# Side-chain swaps in a minibinder against a TraR/DksA family regulator

The starting design is a 73-residue helical minibinder that lays its second and third helices against the target, a TraR/DksA family transcriptional regulator from Gammaproteobacteria.

Target: MDTKQIKNKLLAQRAELLRRVAAIKADFAQGKPADFSEQTTESENDDVLRSLRLEAETEIRQINRALEQIDAGEYGTCERCGDAIPAGRLEAIPEATLCTRCA

Starting design: QEEAERAELLAELRAILEEADALFKRHGGRMRFILDVAKEDLERGRLTKPMLRRFVRFFSRQIHRRAFKSPPQ

Backbone model:
């Protein structure tokens, strides 16, 4: 498995998620849009935006853990039990740090 | 066929996003942002099941609110 290719993929994913988090934070800093006529339930918009940020932040943390494993030479080893993480799992979820059993 | 419920939600979200994009084309602010993110995540296959359900519910309600001015009879 080419960890340099995986590292580059993870870095690209993280950059995109960071841009999303920043955009959401900027939106909340601006307050409500002046064109509220298309919205009748601002709490629903807020809930969706909060969910998007939480999902992105969670993925960013997972990516950071995987990058730490790559830098330490430990990528592909479950950080809970030490077993090898199946190659198929790493292909689907490059940011995985736990094997199927520990996840 | 494998995940019939998930496949149905994905197909529904795809159709809903296409309709929402057309209906809210000139809207700015949060609606435009949420639309863009949902389209991006759908294209890249990054939707978790909870987020999928949240998008379907959210956009369905926004479309119905806009569409429920009585159409001409």
């Amino acid at each position: 498995m080419d960890t340099k290719q995986i590292k580059n993929k993870l870095l690209a994913q993280r950059a995109e998620l960071l841009r999303r988090v920043a955009a959401i934070k900027a939106d909340f800093a601006q307050g409500k849009p002046a064109d509220f006529s298309e919205q009748t339930t601002e709490s629903e918009n807020d809930d969706v935006l909060r969910s998007l940020r939480l999902e992105a932040e969670t993925e960013i943390r997972q990516i950071n853990r995987a990058l730490e494993q790559i830098d330490a030479g430990e990528y592909g080893t479950c950080e809970r039990c030490g077993d090898a993480i199946p190659a198929g799992r790493l292909e689907a979820i490059p940011e995985a740090t736990l094997c199927t059993r520990c996840a | 066929q494998e995940e019939a419920e998930r496949a149905e939600l994905l197909a529904e979200l795809r159709a809903i996003l296409e309709e929402a994009d057309a209906l809210f084309k000139r809207h700015g602010g949060r609606m435009r942002f949420i639309l863009d993110v949902a389209k991006e995540d759908l294209e890249r296959g990054r939707l978790t099941k909870p987020m999928l359900r949240r998008f379907v519910r959210f956009f369905s309600r926004q479309i119905h609110r806009r569409a429920f001015k009585s159409p001409p009879q």

The binder's F33, I34, V37, F55 and F58 cover a hydrophobic strip that includes target I24, V48, L49 and L52. Around it, binder arginines pair with target acids, and binder E40 and D41 with target R20.

All structures and changes in binding here are computed, not measured. Each trial alters the parent, the best design so far. Residues are the binder's unless marked as the target's.

## Trial 1: F33→M

Problem: What does methionine do in place of this helix 2 ring?

Solution: Predicted affinity rises. M33 keeps the ring's contacts with target A23, I24 and L49 and adds D27, though M51 and R54 lose some packing. A flexible chain may fit this surface better. The swap is kept.

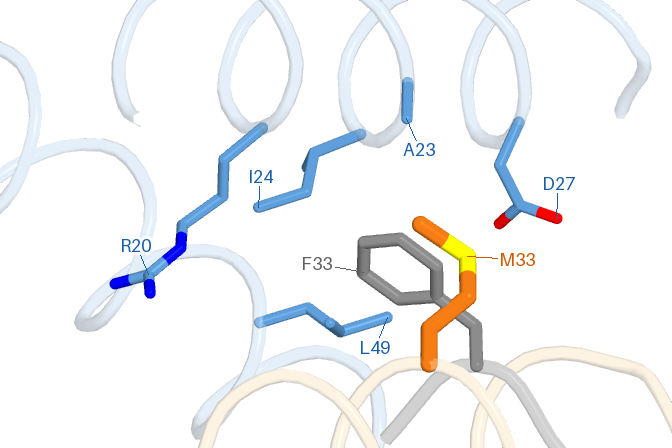
F33→M near target A23, I24, D27 and L49, with the old side chain gray, the new one orange and target residues blue. Dashes in these pictures mark polar contacts in a single prediction; the text goes by what most predictions agree on, which may be fewer bonds.

## Trial 2: E40→K + R61→K

Problem: How do lysines fare in helices 2 and 3?

Solution: The pair scores below the parent. Position 40 trades a salt bridge with target R20 for one with E16, while K61 still pairs with target E44. These contacts leave the drop unexplained.

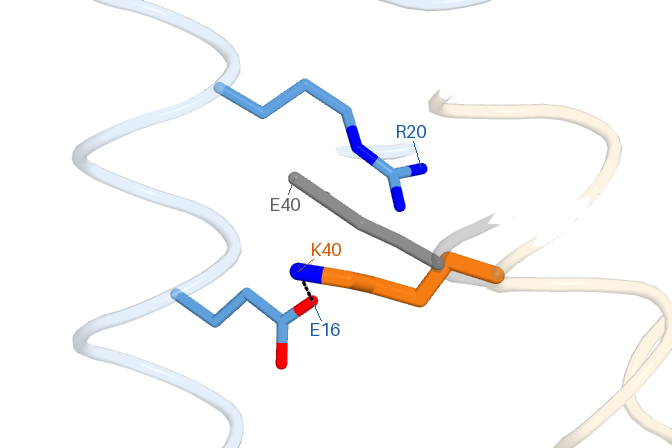
E40→K with target E16 and R20.

## Trial 3: I34→F + R54→I

Problem: What follows from a central ring and a hydrophobic residue in helix 3?

Solution: Predicted affinity falls sharply, and no reliable binding pose emerges. In the parent, I34 sits against target N45, V48 and L49, and R54 pairs with target E55. Crowding or the missing charge could be responsible.

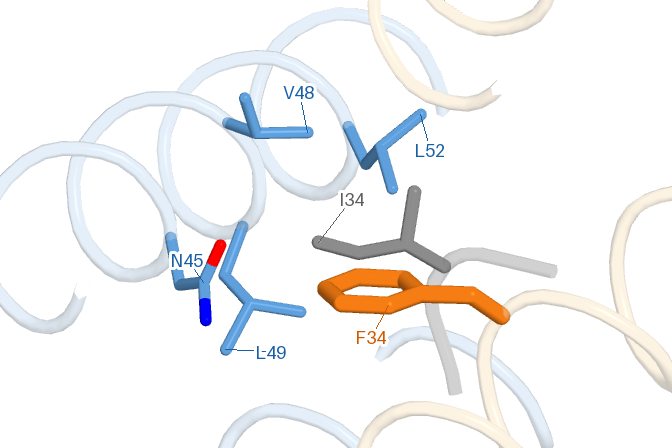
I34→F with target N45, V48, L49 and L52.

## Trial 4: R30→K + D41→L

Problem: What if helix 2 takes a lysine and exchanges an acid for leucine?

Solution: This is computed to be highly unfavorable. K30 still pairs with target D27 and D46 and adds E42, but leaves F28. L41 only grazes target R20, aspartate's former salt-bridge partner. Either loss may matter.

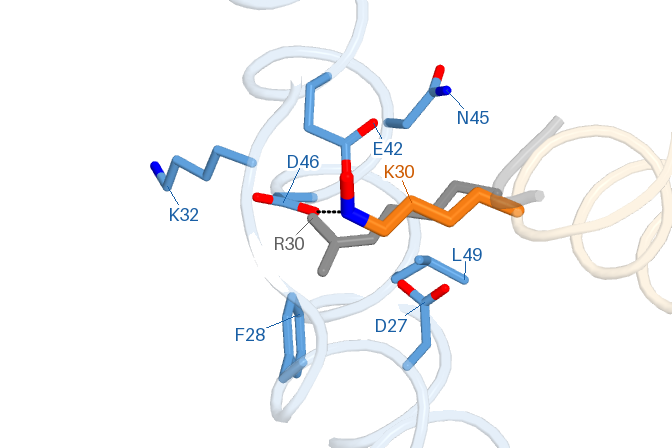
R30→K with target D27, F28, E42 and D46.

## Trial 5: I34→N + R46→W

Problem: How does a small central amide combine with tryptophan in the loop?

Solution: The variant scores far below the parent and cannot be placed with confidence. Asparagine probably suits target V48 and L49 poorly, and tryptophan cannot reproduce R46's salt bridges to target E16 and E59.

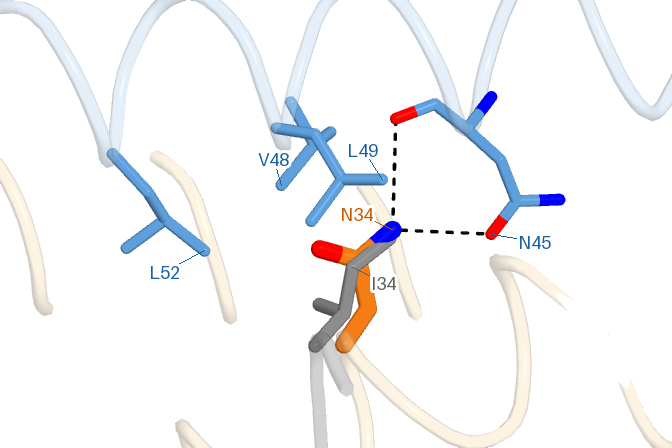
I34→N with target N45, V48 and L49.

## Trial 6: I34→Q + R46→I

Problem: What about a longer amide, with isoleucine in the loop?

Solution: The swaps are predicted to weaken binding greatly, and the pose is again uncertain. A polar group replaces a hydrophobic contact while the loop loses a charge, so the two effects cannot be separated.

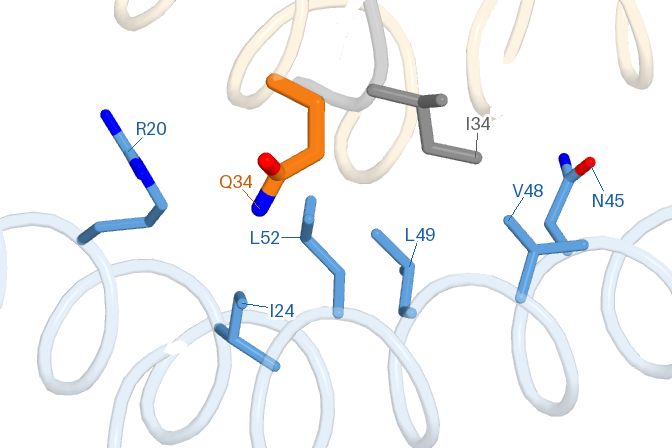
I34→Q with target N45, V48, L49 and L52.

## Trial 7: I34→F + F58→Q

Problem: What happens with a ring at 34 and an amide at 58?

Solution: The pair is expected to reduce affinity severely. F34 keeps isoleucine's partners and adds target L52. Q58 hydrogen-bonds to target N45 and touches V48 but no longer packs against E44, to which Q62 also loses its hydrogen bond. Extra contact at 34 need not mean better fit.

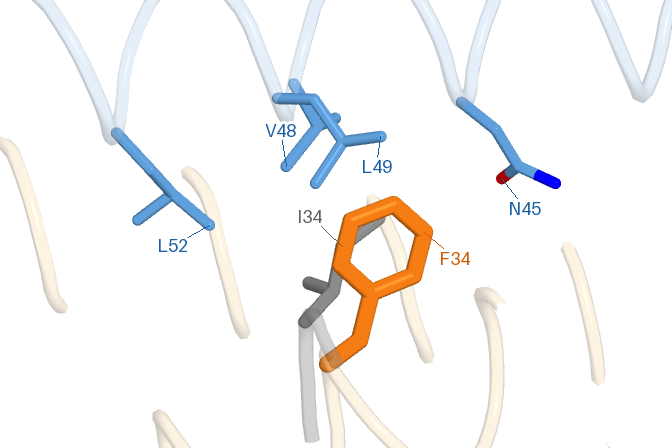
I34→F beside target N45, V48, L49 and L52.

## Trial 8: M31→L + E40→A

Problem: What do leucine and alanine change along helix 2?

Solution: Predicted affinity is essentially unchanged, and the parent stays. Either residue at 31 merely brushes target N45. A40 gives up the salt bridge to target R20, and Q62 its hydrogen bond, suggesting that neither contributes much.

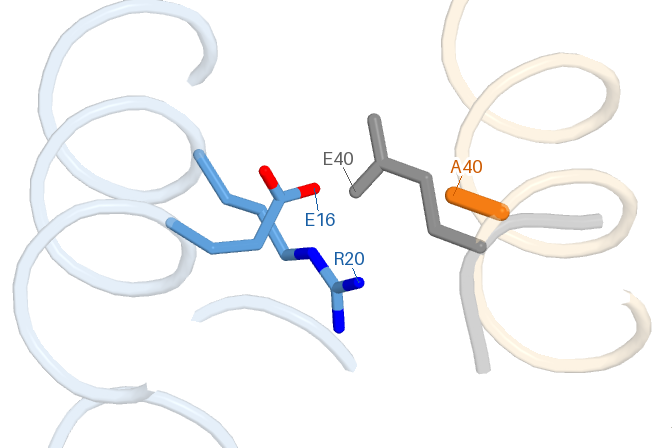
E40→A with target E16 and R20.

## Trial 9: R30→Y

Problem: How does tyrosine compare with arginine here?

Solution: It scores far lower, with no trustworthy pose. R30 lies against target F28 and L49 and pairs with target D27 and D46. A rigid, neutral ring probably cannot serve this mix of hydrophobic and acidic neighbors.

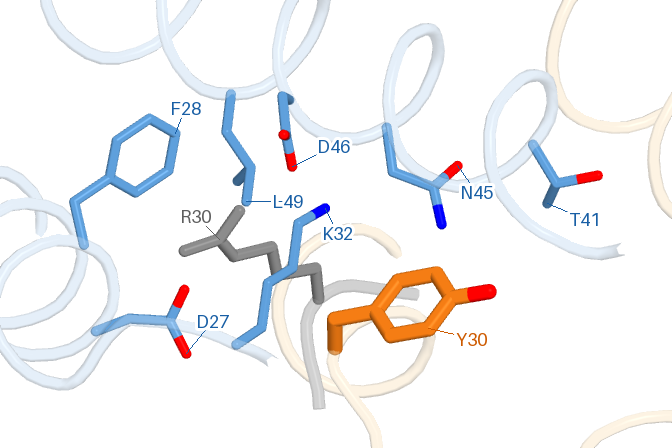
R30→Y, laid onto the parent's pose, with target D27, F28, D46 and L49.

## Trial 10: E40→D + F55→K

Problem: What comes of a shorter acid and a lysine in helix 3?

Solution: Predicted affinity falls. D40 scarcely reaches target R20, K55 abandons the ring's contact with target L52, and R44 switches from target E16 to E59. Since alanine is tolerated at 40, losing F55 is the likelier cause.

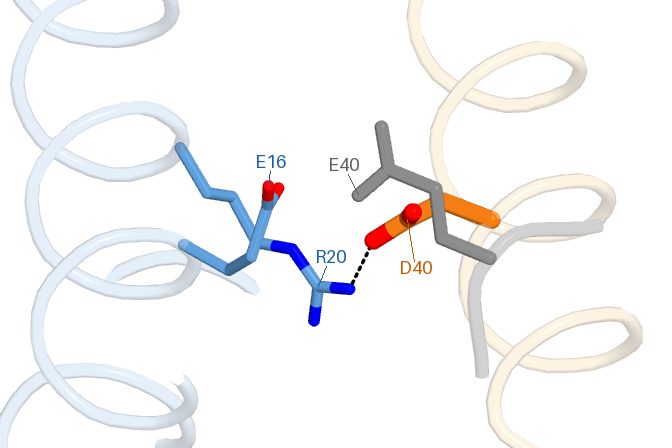
E40→D with target E16 and R20.

## Trial 11: R30→E + R61→K

Problem: What does reversing the charge at 30 do, alongside lysine at 61?

Solution: The combination is computed to be unfavorable. E30 faces target D27 and D46 with like charge, so repulsion plausibly replaces attraction. K61 keeps the bridge to target E44, but may share responsibility.

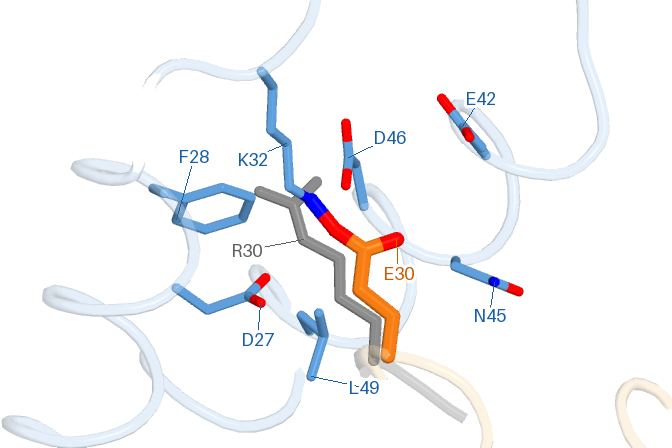
R30→E with target D27, D46 and L49.

## Trial 12: M33→F + R61→H

Problem: How does the original ring at 33 fare with histidine at 61?

Solution: The variant scores below the parent. F33 loses target D27, consistent with trial 1. Histidine, shorter than arginine and mostly neutral, loses the bridge to target E44.

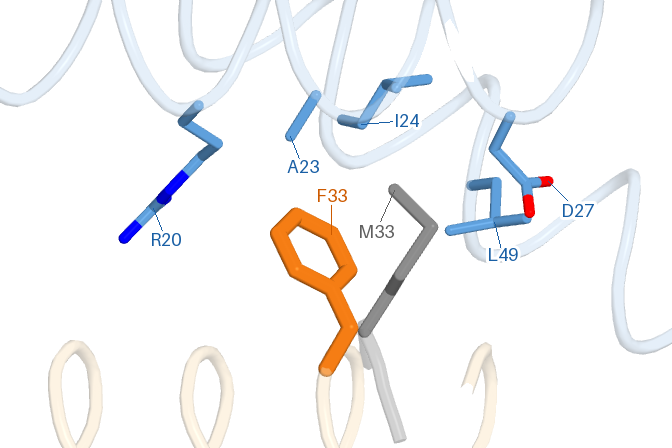
M33→F with target A23, I24, D27 and L49.

## Trial 13: R54→I + F55→W

Problem: What do neighboring hydrophobic swaps do in helix 3?

Solution: Predicted affinity drops steeply. I54 loses the bridge to target E55 and finds no lasting partner. W55 touches target V48 as well as L52, yet may be too bulky. The contacts do not settle which swap matters more.

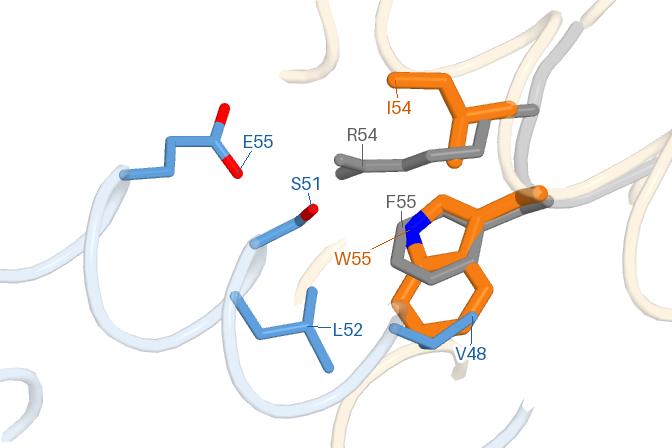
R54→I + F55→W with target V48, S51, L52 and E55.

## Trial 14: V37→Y + M51→Q

Problem: What results from a ring in helix 2 and an amide in helix 3?

Solution: Together they are predicted to strengthen binding. Y37 keeps target R20 and L52 and extends to I24 and L49, perhaps filling space that valine leaves open. Q51 turns simple contact with target E55 into a hydrogen bond. Either could help, and both carry forward.

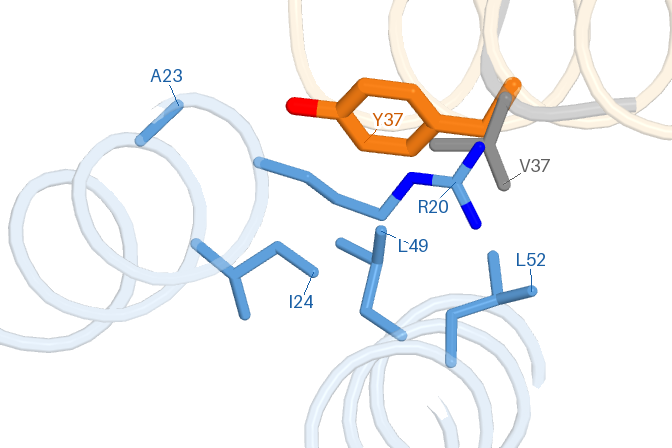
V37→Y with target R20, I24, L49 and L52.

## Trial 15: E40→K + R54→E

Problem: What is the effect of opposite charge reversals?

Solution: The variant scores about level with the parent, which stays. K40 pairs with target E16 instead of R20, E54 loses the bridge to target E55, and R46 lets go of target E59. Gains and losses may cancel, or these contacts may matter little.

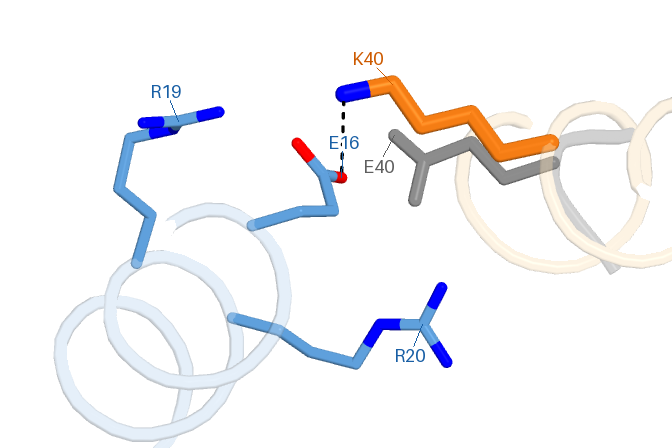
E40→K with target E16, R19 and R20.

## Trial 16: E40→R + Q62→K

Problem: How does added positive charge on both helices fare?

Solution: It is expected to enhance affinity. R40 leaves target R20 to lie against and pair with E16. K62 upgrades a hydrogen bond with target E44 to a salt bridge and hydrogen-bonds to N45. R44 and R46 gain contact with target Q13 and I93, respectively. Matching the target's acids plausibly helps, though neither swap is tested alone. Both are kept.

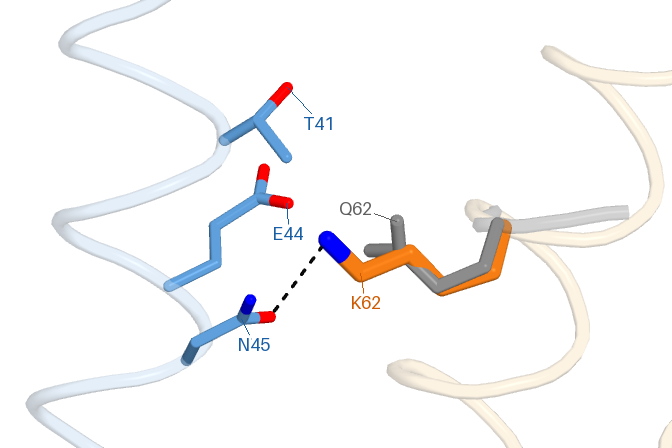
Q62→K with target T41, E44 and N45.

## Trial 17: A67→I

Problem: What does a larger side chain do late in helix 3?

Solution: Predicted affinity holds about steady, probably because neither residue makes lasting contact with the target. A67 stays.

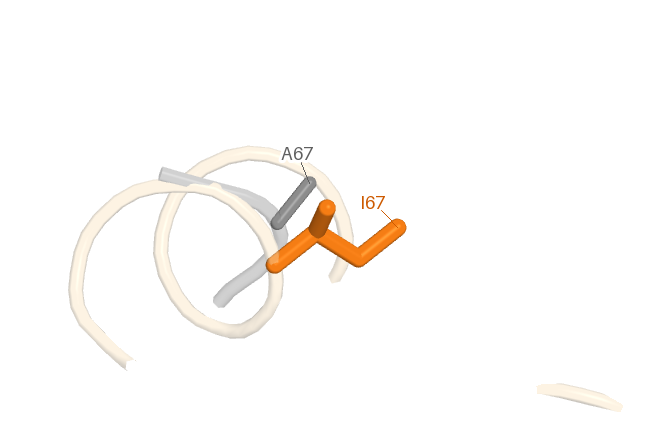
A67→I, with no target residue near enough to draw.

## What this target wants from a binder

The best design carries F33→M + V37→Y + E40→R + M51→Q + Q62→K. It scores far above the start, with a confidently modelled interface.

Final design: QEEAERAELLAELRAILEEADALFKRHGGRMRMILDYAKRDLERGRLTKPQLRRFVRFFSRKIHRRAFKSPPQ

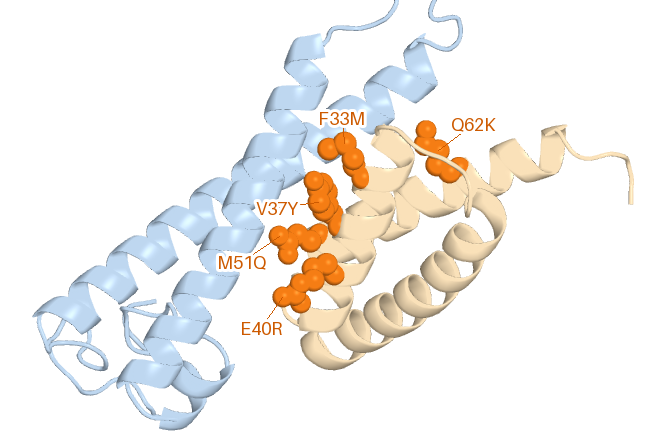
The final complex, target pale blue and binder pale orange, with changed side chains as orange spheres.

The predictions favor hydrophobic cover for target I24, V48, L49 and L52: flexible M33, branched I34, and rings at 37, 55 and 58. Around this they favor positive charge, with R30 at target D27 and D46, R46 in the loop, and R61, K62 and R65 at target E44. D41 pairs with target R20 and Q51 hydrogen-bonds to target E55, while position 40 appears tolerant.

The predictions argue against replacing R30 or I34, putting polar residues at 55 or 58, removing the charge at 41 or 46, shortening R61, or placing isoleucine at 54. Only F33→M, R30→Y and A67→I are tested alone, so the other preferences are inferred from paired swaps.